# Fitting a minibinder to an Absicoccus C-GCAxxG-C-C family protein

A lysine on one helix of the target, a C-GCAxxG-C-C family protein from Absicoccus, offers a binder two kinds of chemistry: a hydrocarbon stem to pack against and a charged tip to pair with. A 91-residue minibinder covers it and the surrounding surface with strands and loops. The structures and effects described here are computed rather than measured, and real binding may differ.

Target sequence: MKEPSEELIEQIAHDFTQEHMMCSQVTFAYAAKKLGYNVDTAKHMASIFGGGMMNGERCGALTGALMGLGLKYGHSGPEDKANEQTLQAKKKALEAAFMDQYHSLLCKDVIGANFGTPEGQKKIQEEQLTKNCPLLTARVCMLLDELL

Starting binder: GYRFQYETNNLVYVLPTEKDGYLILNVDILGGKRPYVATITNAKDPSKTYIVDEFKLEKNKFGWVASGTVTIPLSEADSDFIVTAEKKKKQ

Computed backbone of the complex, before any changes:
Amino acid sequence: MKEPSEELIEQIAHDFTQEHMMCSQVTFAYAAKKLGYNVDTAKHMASIFGGGMMNGERCGALTGALMGLGLKYGHSGPEDKANEQTLQAKKKALEAAFMDQYHSLLCKDVIGANFGTPEGQKKIQEEQLTKNCPLLTARVCMLLDELL
Amino acid sequence: GYRFQYETNNLVYVLPTEKDGYLILNVDILGGKRPYVATITNAKDPSKTYIVDEFKLEKNKFGWVASGTVTIPLSEADSDFIVTAEKKKKQ
């Protein structure tokens, strides 16, 4: 993956440190802003997907980005499926790039502990296991720049 | 334990370790390729200020990390610190 620009890193740092956003909120809000959708609505919808849905499951940066792909390429009924093949191809491209870089789609594997257990939460706090997540989130935002 | 109040827009993380009568503060700054200056100040005594201005740059699977350390005698250490970080001017 290409390196994020200093400008993108500063924006992502602000999102995490000043706005206290979860990775899923950052990527979905990023997509929403790019596509002209209401950013506050995107933040609300993405609120539960961080920390791998708080259970160490699918990485929140990915779930927010997948919702972002849905904003542009999704469908809501039988007459709204023109982009279905494109949506599926973009999902595969996003997940393949992520897997190639991080070797798992799961939050618990990427950071080395599970948010879904008291032991995992303690380890995450004591060892600062999420300190790299803002950089990972910035790279997913860069993938969204290519895919949207 | 120790508390760090981060007054910076940089992604800064400080990890304290006590060893042999010293407090070792490892400072990581994530995402930048250029040198930084970090300032760690005793929250109760601003005259006790520690500068980290020699950072080693390395890249991991997440990106670039600038890492530096400062060592403080435990007799001078307190539990609360204020942390700032700024980019150095390009050479």

That lysine, target K131, initially forms a salt bridge with binder D28 and touches binder Y13 and L30. Each candidate is made from and compared with the reference, the best design so far. All substitutions are in the binder.

## The region from target Y102 to L135

The first candidate carries K61→S. Binder K61 sits in a loop, rests against target Y102 and hydrogen-bonds through its backbone to target Q101. Relative to the reference, this candidate is predicted to bind far worse. No reliable complex emerges, and K61 stays. Serine could still make the backbone bond, so the likely loss is the long side chain lying against the ring.

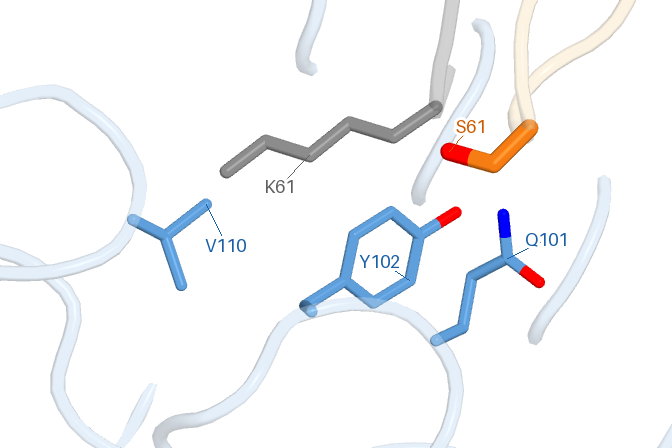
K61→S overlaid on the reference pose near target Q101, Y102 and V110, with the old side chain gray, the new one orange and target residues blue. Here and below, any dashes link polar atoms that lie close in one sampled model; the text goes by what most predictions agree on, which may be fewer bonds.

Consider N9→F with F62→S, both in loops. Binder N9 only grazes target A13, whereas F62 nestles among target Y102, V110, N132 and L136. Predicted affinity falls sharply, and the pair is dropped. The binder cannot be placed with confidence. Removing a ring from a largely nonpolar pocket is a plausible cause, although the two effects cannot be separated.

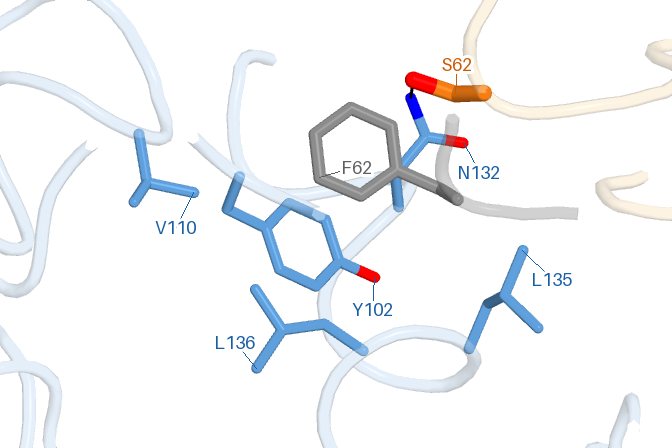
F62→S among target Y102, V110, N132, L135 and L136.

The next candidate combines L30→F in strand 3 with G63→W in strand 7. Binder L30 lies against target K131, N132 and L135, while G63 skims target E3, L135 and R139. In the calculations, the pair is predicted to weaken binding greatly and is discarded. No dependable binding position appears, perhaps because one or both rings need more room than the surface around target L135 allows.

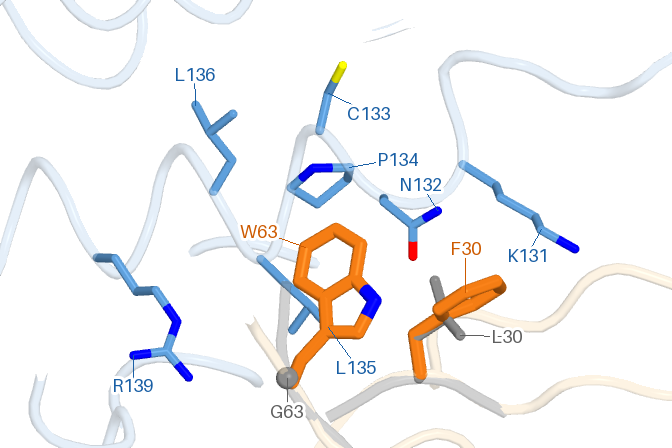
L30→F and G63→W overlaid on the reference pose, beside target K131, N132, L135 and R139.

## The target's N-terminal segment and the surroundings of K131

G32→R adds a long side chain at a loop position with no lasting target contact. Here the substitution raises predicted binding, and the candidate becomes the reference. Binder R32 hydrogen-bonds to the backbone of target P4 and S5 and lies along target E6 and I9. Its reach probably recruits a surface that glycine leaves unused.

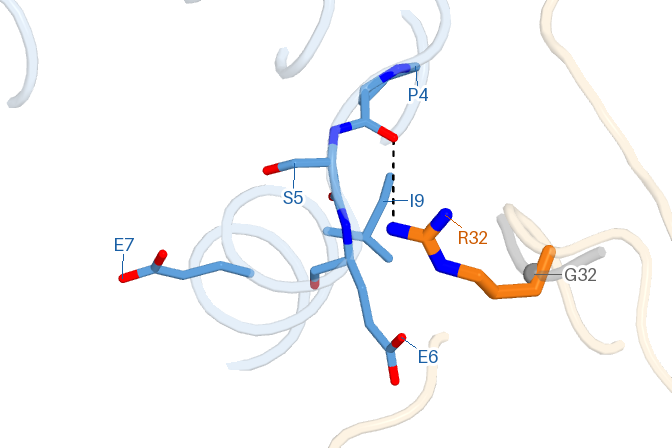
G32→R beside target P4, S5, E6 and I9.

Y13→W and V14→I enlarge neighbors in strand 2. Binder Y13 leans on target K131, and the V14 backbone hydrogen-bonds to target Q128. Taken together, they appear to disfavor binding in the prediction, and neither is kept. The Q128 bond survives, and W13 both touches target K131 and hydrogen-bonds to its backbone, so the contacts do not explain the decline.

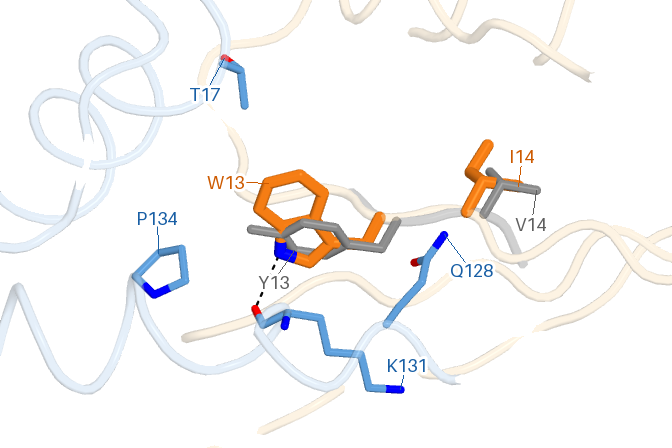
Y13→W and V14→I with target T17, Q128, K131 and P134.

N26→D in strand 3 and V65→E in strand 7 place acids at two positions without persistent target contacts. Relative to the reference, this candidate is expected to bind better, and both substitutions are carried forward. Binder E65 forms a salt bridge with target K131, while D26 still has no steady partner. Elsewhere, binder R32 loses its packing against target I9, as does F62 against target L135. A second carboxylate at the lysine is the likeliest benefit, though E65 is not tested alone.

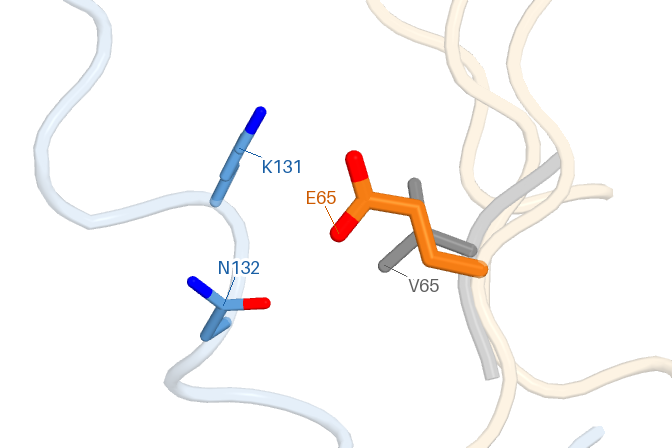
V65→E beside target K131 and N132.

Consider Y6→F, which removes a hydroxyl from a strand 1 residue that just brushes target Q128. Predicted affinity is about the same, and the reference keeps Y6. The new ring makes only glancing contact with target Q18, suggesting that this position is too peripheral for the hydroxyl to matter much.

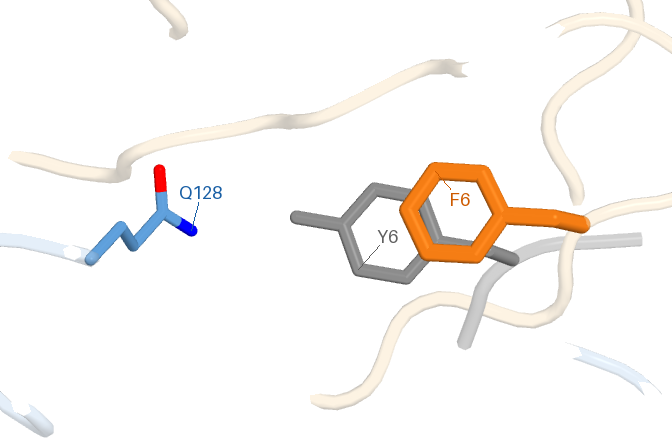
Y6→F shown with target Q128.

## The surface around target P134 and L135

L11→Y is paired with K87→R. Binder L11, in a loop, fits against target A13, P134 and L135; K87, in strand 8, only grazes target E6 in this reference. The pair is computed to weaken binding severely and is set aside. The complex becomes uncertain. Tyrosine may be too bulky or polar for the patch that leucine occupies, but the arginine could also contribute.

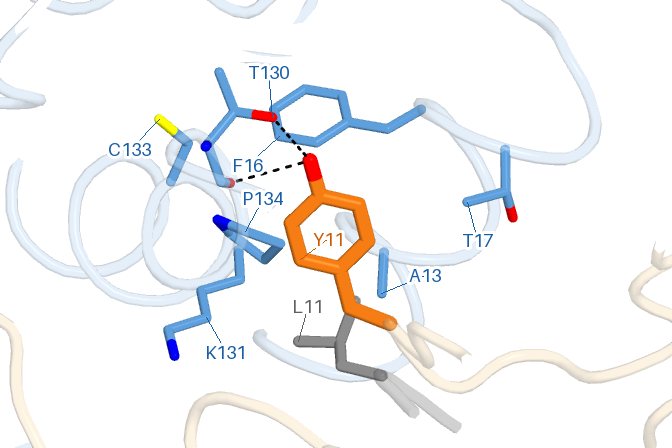
L11→Y near target A13, T17, K131 and P134.

G63→A adds just a methyl group where strand 7 passes lightly over target E3, L135 and R139. Here the substitution lowers predicted binding greatly, so glycine stays. No convincing bound arrangement is found. As with the earlier tryptophan candidate, there may be no room for a side chain, or the backbone may need a shape that glycine adopts most easily.

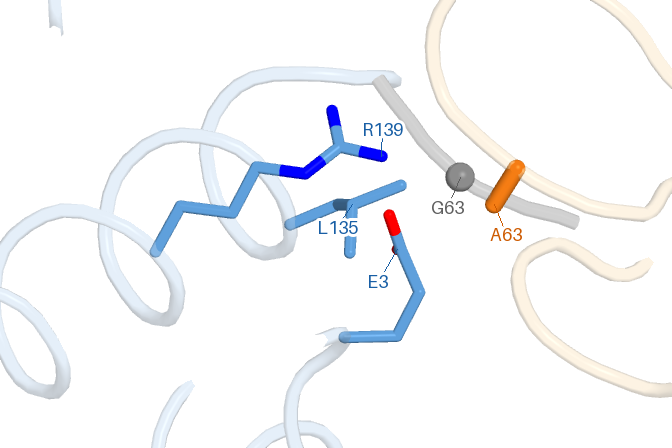
G63→A with target E3, L135 and R139.

G31→A makes the same addition in a loop that skirts target I9 and L135. Taken on its own, it appears to disfavor binding strongly in the prediction and is not retained. The binder has no well-defined placement. A tight turn or close approach may require glycine here, which illustrates why sparse contacts need not mean that a position is free to vary.

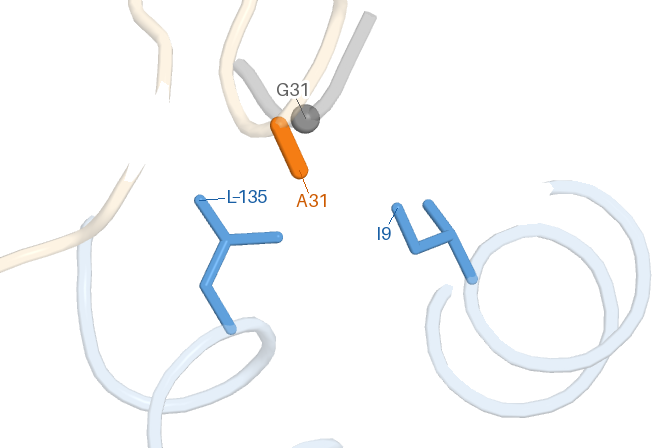
G31→A overlaid on the reference pose, near target I9 and L135.

## The charged and polar flanks

Y13→W now appears alone. In the current reference, this strand 2 tyrosine rests on target K131 and hydrogen-bonds to its backbone. Relative to that design, the candidate is predicted to bind far worse, and Y13 remains. W13 keeps both interactions and reaches target T17, while binder L11 gains contact with target I9. These additions do not account for the result; the larger ring may impose a strain they do not reveal.

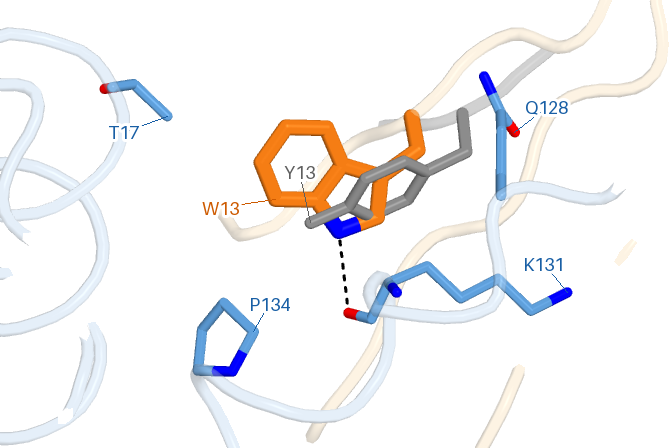
Y13→W among target T17, Q128, K131 and P134.

Consider R32→M. In the reference, this loop arginine now lies against target E10 and forms a salt bridge with it. Predicted affinity rises, giving a new reference. M32 spreads across target E6, I9 and E10. Binder N9 also gains packing with target Q18 and binder R34 with target E6, while binder K87 forms a salt bridge with target E10. Flexible methionine probably suits the isoleucine and the glutamate stems, leaving the E10 charge to another partner.

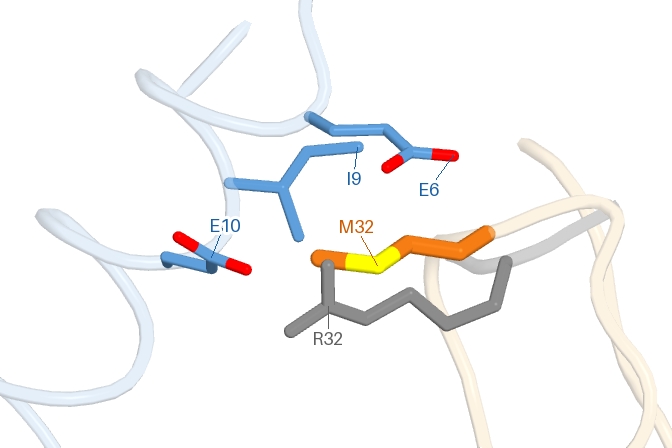
R32→M beside target E6, I9 and E10.

K61→Q puts a neutral amide in place of the loop lysine that lies on target Y102 and makes a backbone hydrogen bond to target Q101. The calculations predict much weaker binding, and lysine is kept. No trustworthy complex results. Since neither serine nor the longer glutamine serves, the position may need lysine's full hydrocarbon stem, its charge, or both.

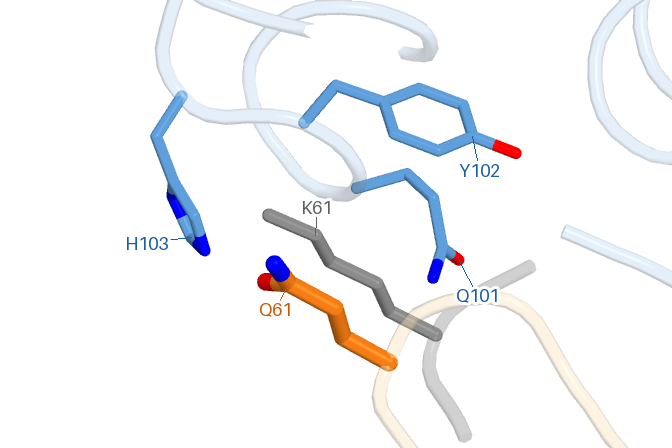
K61→Q beside target Q101, Y102 and H103.

N10→I and M32→R alter two loops. Binder N10 scarcely meets target T17, while M32 covers target E6, I9 and E10. Here the pair raises predicted binding, and the candidate becomes the reference. I10 has no stable target contact. R32 lies along target E3, E6 and I9, forming a salt bridge with E3 and a hydrogen bond to the P4 backbone. Binder T8 and N9 release target Q18, and N9 instead touches target E10 and H14, hydrogen-bonding to the histidine.

Methionine outperforms arginine in the earlier comparison, so context seems to matter. I10 may reshape its loop while R32 finds a better orientation, but neither can take sole credit.

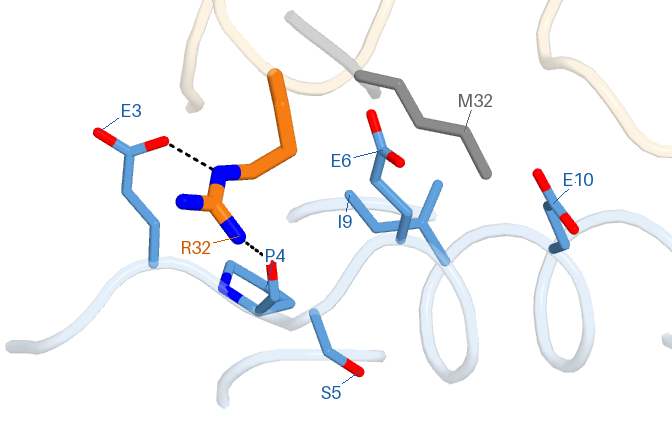
M32→R with target E3, P4, E6, I9 and E10.

## Across the target's helices

L30→F is combined with K87→Y. Binder L30, in strand 3, contacts target K131, N132 and L135, and K87, in strand 8, forms salt bridges with target E6 and E10. Relative to the reference, the candidate is expected to bind far worse and is dropped. Its position on the target is unresolved. Crowding by phenylalanine and loss of the positive charge are both plausible, since neither candidate containing F30 isolates it.

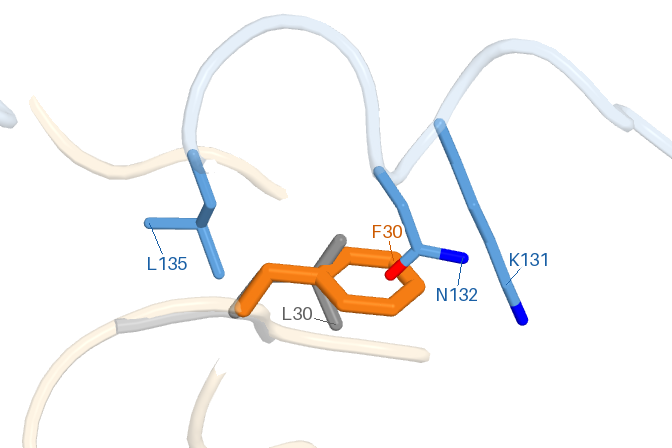
L30→F overlaid on the reference pose, beside target K131, N132 and L135.

Consider N9→L with E65→Y. The binder's loop residue N9 touches target E10 and H14 and hydrogen-bonds to the latter, while E65 in strand 7 pairs with target K131. Predicted affinity drops steeply, and the reference stands. L9 retains only packing against H14, and Y65 finds no lasting partner. Binder K61 gains a hydrogen bond to the target V110 backbone, but binder L11, L15 and R32 lose packing with target I9, Q128 and E3, respectively. The lost hydrogen bond and salt bridge probably matter, in unknown proportions.

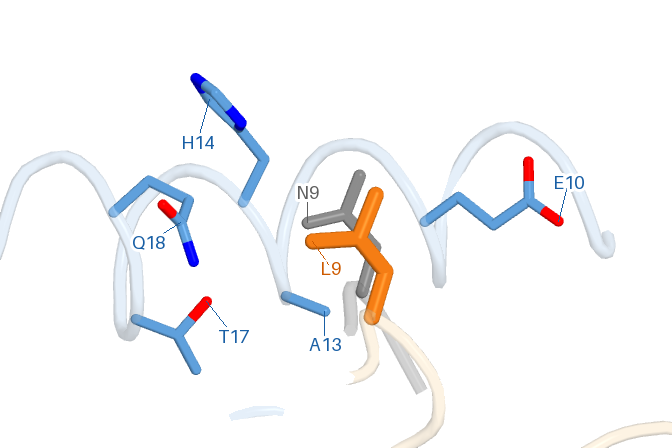
N9→L near target E10, A13, H14, T17 and Q18.

F62→L shrinks the loop residue seated among target Y102, V110, N132 and L136 while keeping it nonpolar. The substitution is computed to weaken binding greatly, so F62 stays. The binder no longer settles into a reliable position. Hydrophobicity alone seems insufficient: the pocket probably needs the volume and flat face of an aromatic ring.

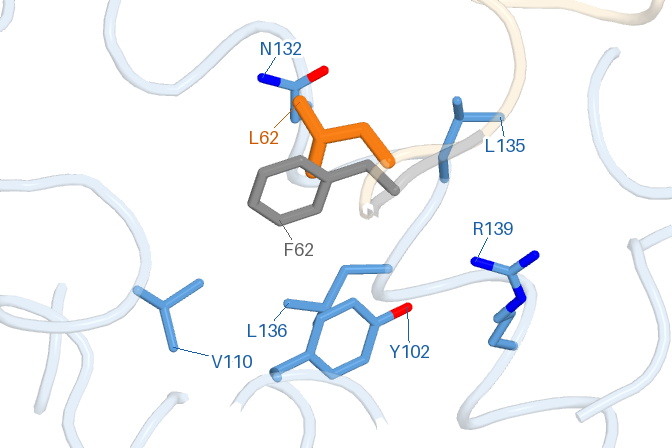
F62→L overlaid on the reference pose, among target Y102, V110, N132 and L136.

R32→Y replaces the loop arginine that runs along target E3, E6 and I9, pairing with E3 and hydrogen-bonding to the P4 backbone. Here the substitution lowers predicted binding and is not adopted. Y32 touches target E6, I9 and E10 but makes neither polar interaction. Methionine does well with those same partners in an earlier background, so the ring's rigidity may matter alongside the lost bonds.

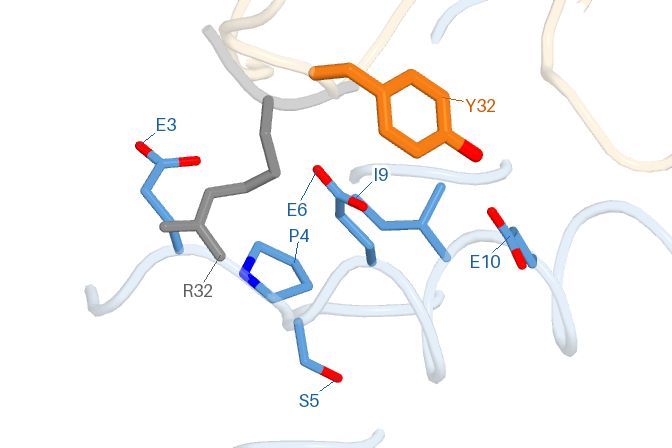
R32→Y with target E3, P4, E6, I9 and E10.

## The interface as a whole

The best design overall is the candidate made with N10→I and M32→R. It differs from the start by N10→I, N26→D, G32→R and V65→E, has a confidently modelled interface, and is predicted to bind far better.

Final binder: GYRFQYETNILVYVLPTEKDGYLILDVDILGRKRPYVATITNAKDPSKTYIVDEFKLEKNKFGWEASGTVTIPLSEADSDFIVTAEKKKKQ

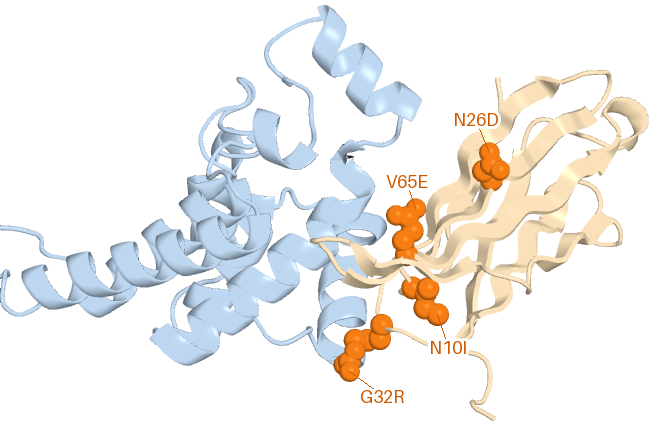
The final complex, with the target pale blue, the binder pale orange and side chains that differ from the start as orange spheres.

The predictions favor a closely fitted nonpolar center, with binder F62 in the pocket beside target Y102 and binder K61 lying against that tyrosine. Leucines at binder positions 11 and 30 cover the surface around target L135, although the evidence for keeping them comes from paired substitutions.

Around this center, the predictions favor complementary polar groups. Binder D28 and E65 pair with target K131, while binder Y13 rests against it. Binder R32, R34, K59 and K87 meet the acidic patch of target E3, E6 and E10, and binder N9 hydrogen-bonds to target H14. Position 32 does best with a long, flexible side chain, arginine or methionine according to context.

The changes to avoid, on these predictions, are adding side chains at binder G31 or G63, enlarging Y13 to tryptophan, exchanging K61 for a shorter neutral residue, and removing the ring of F62.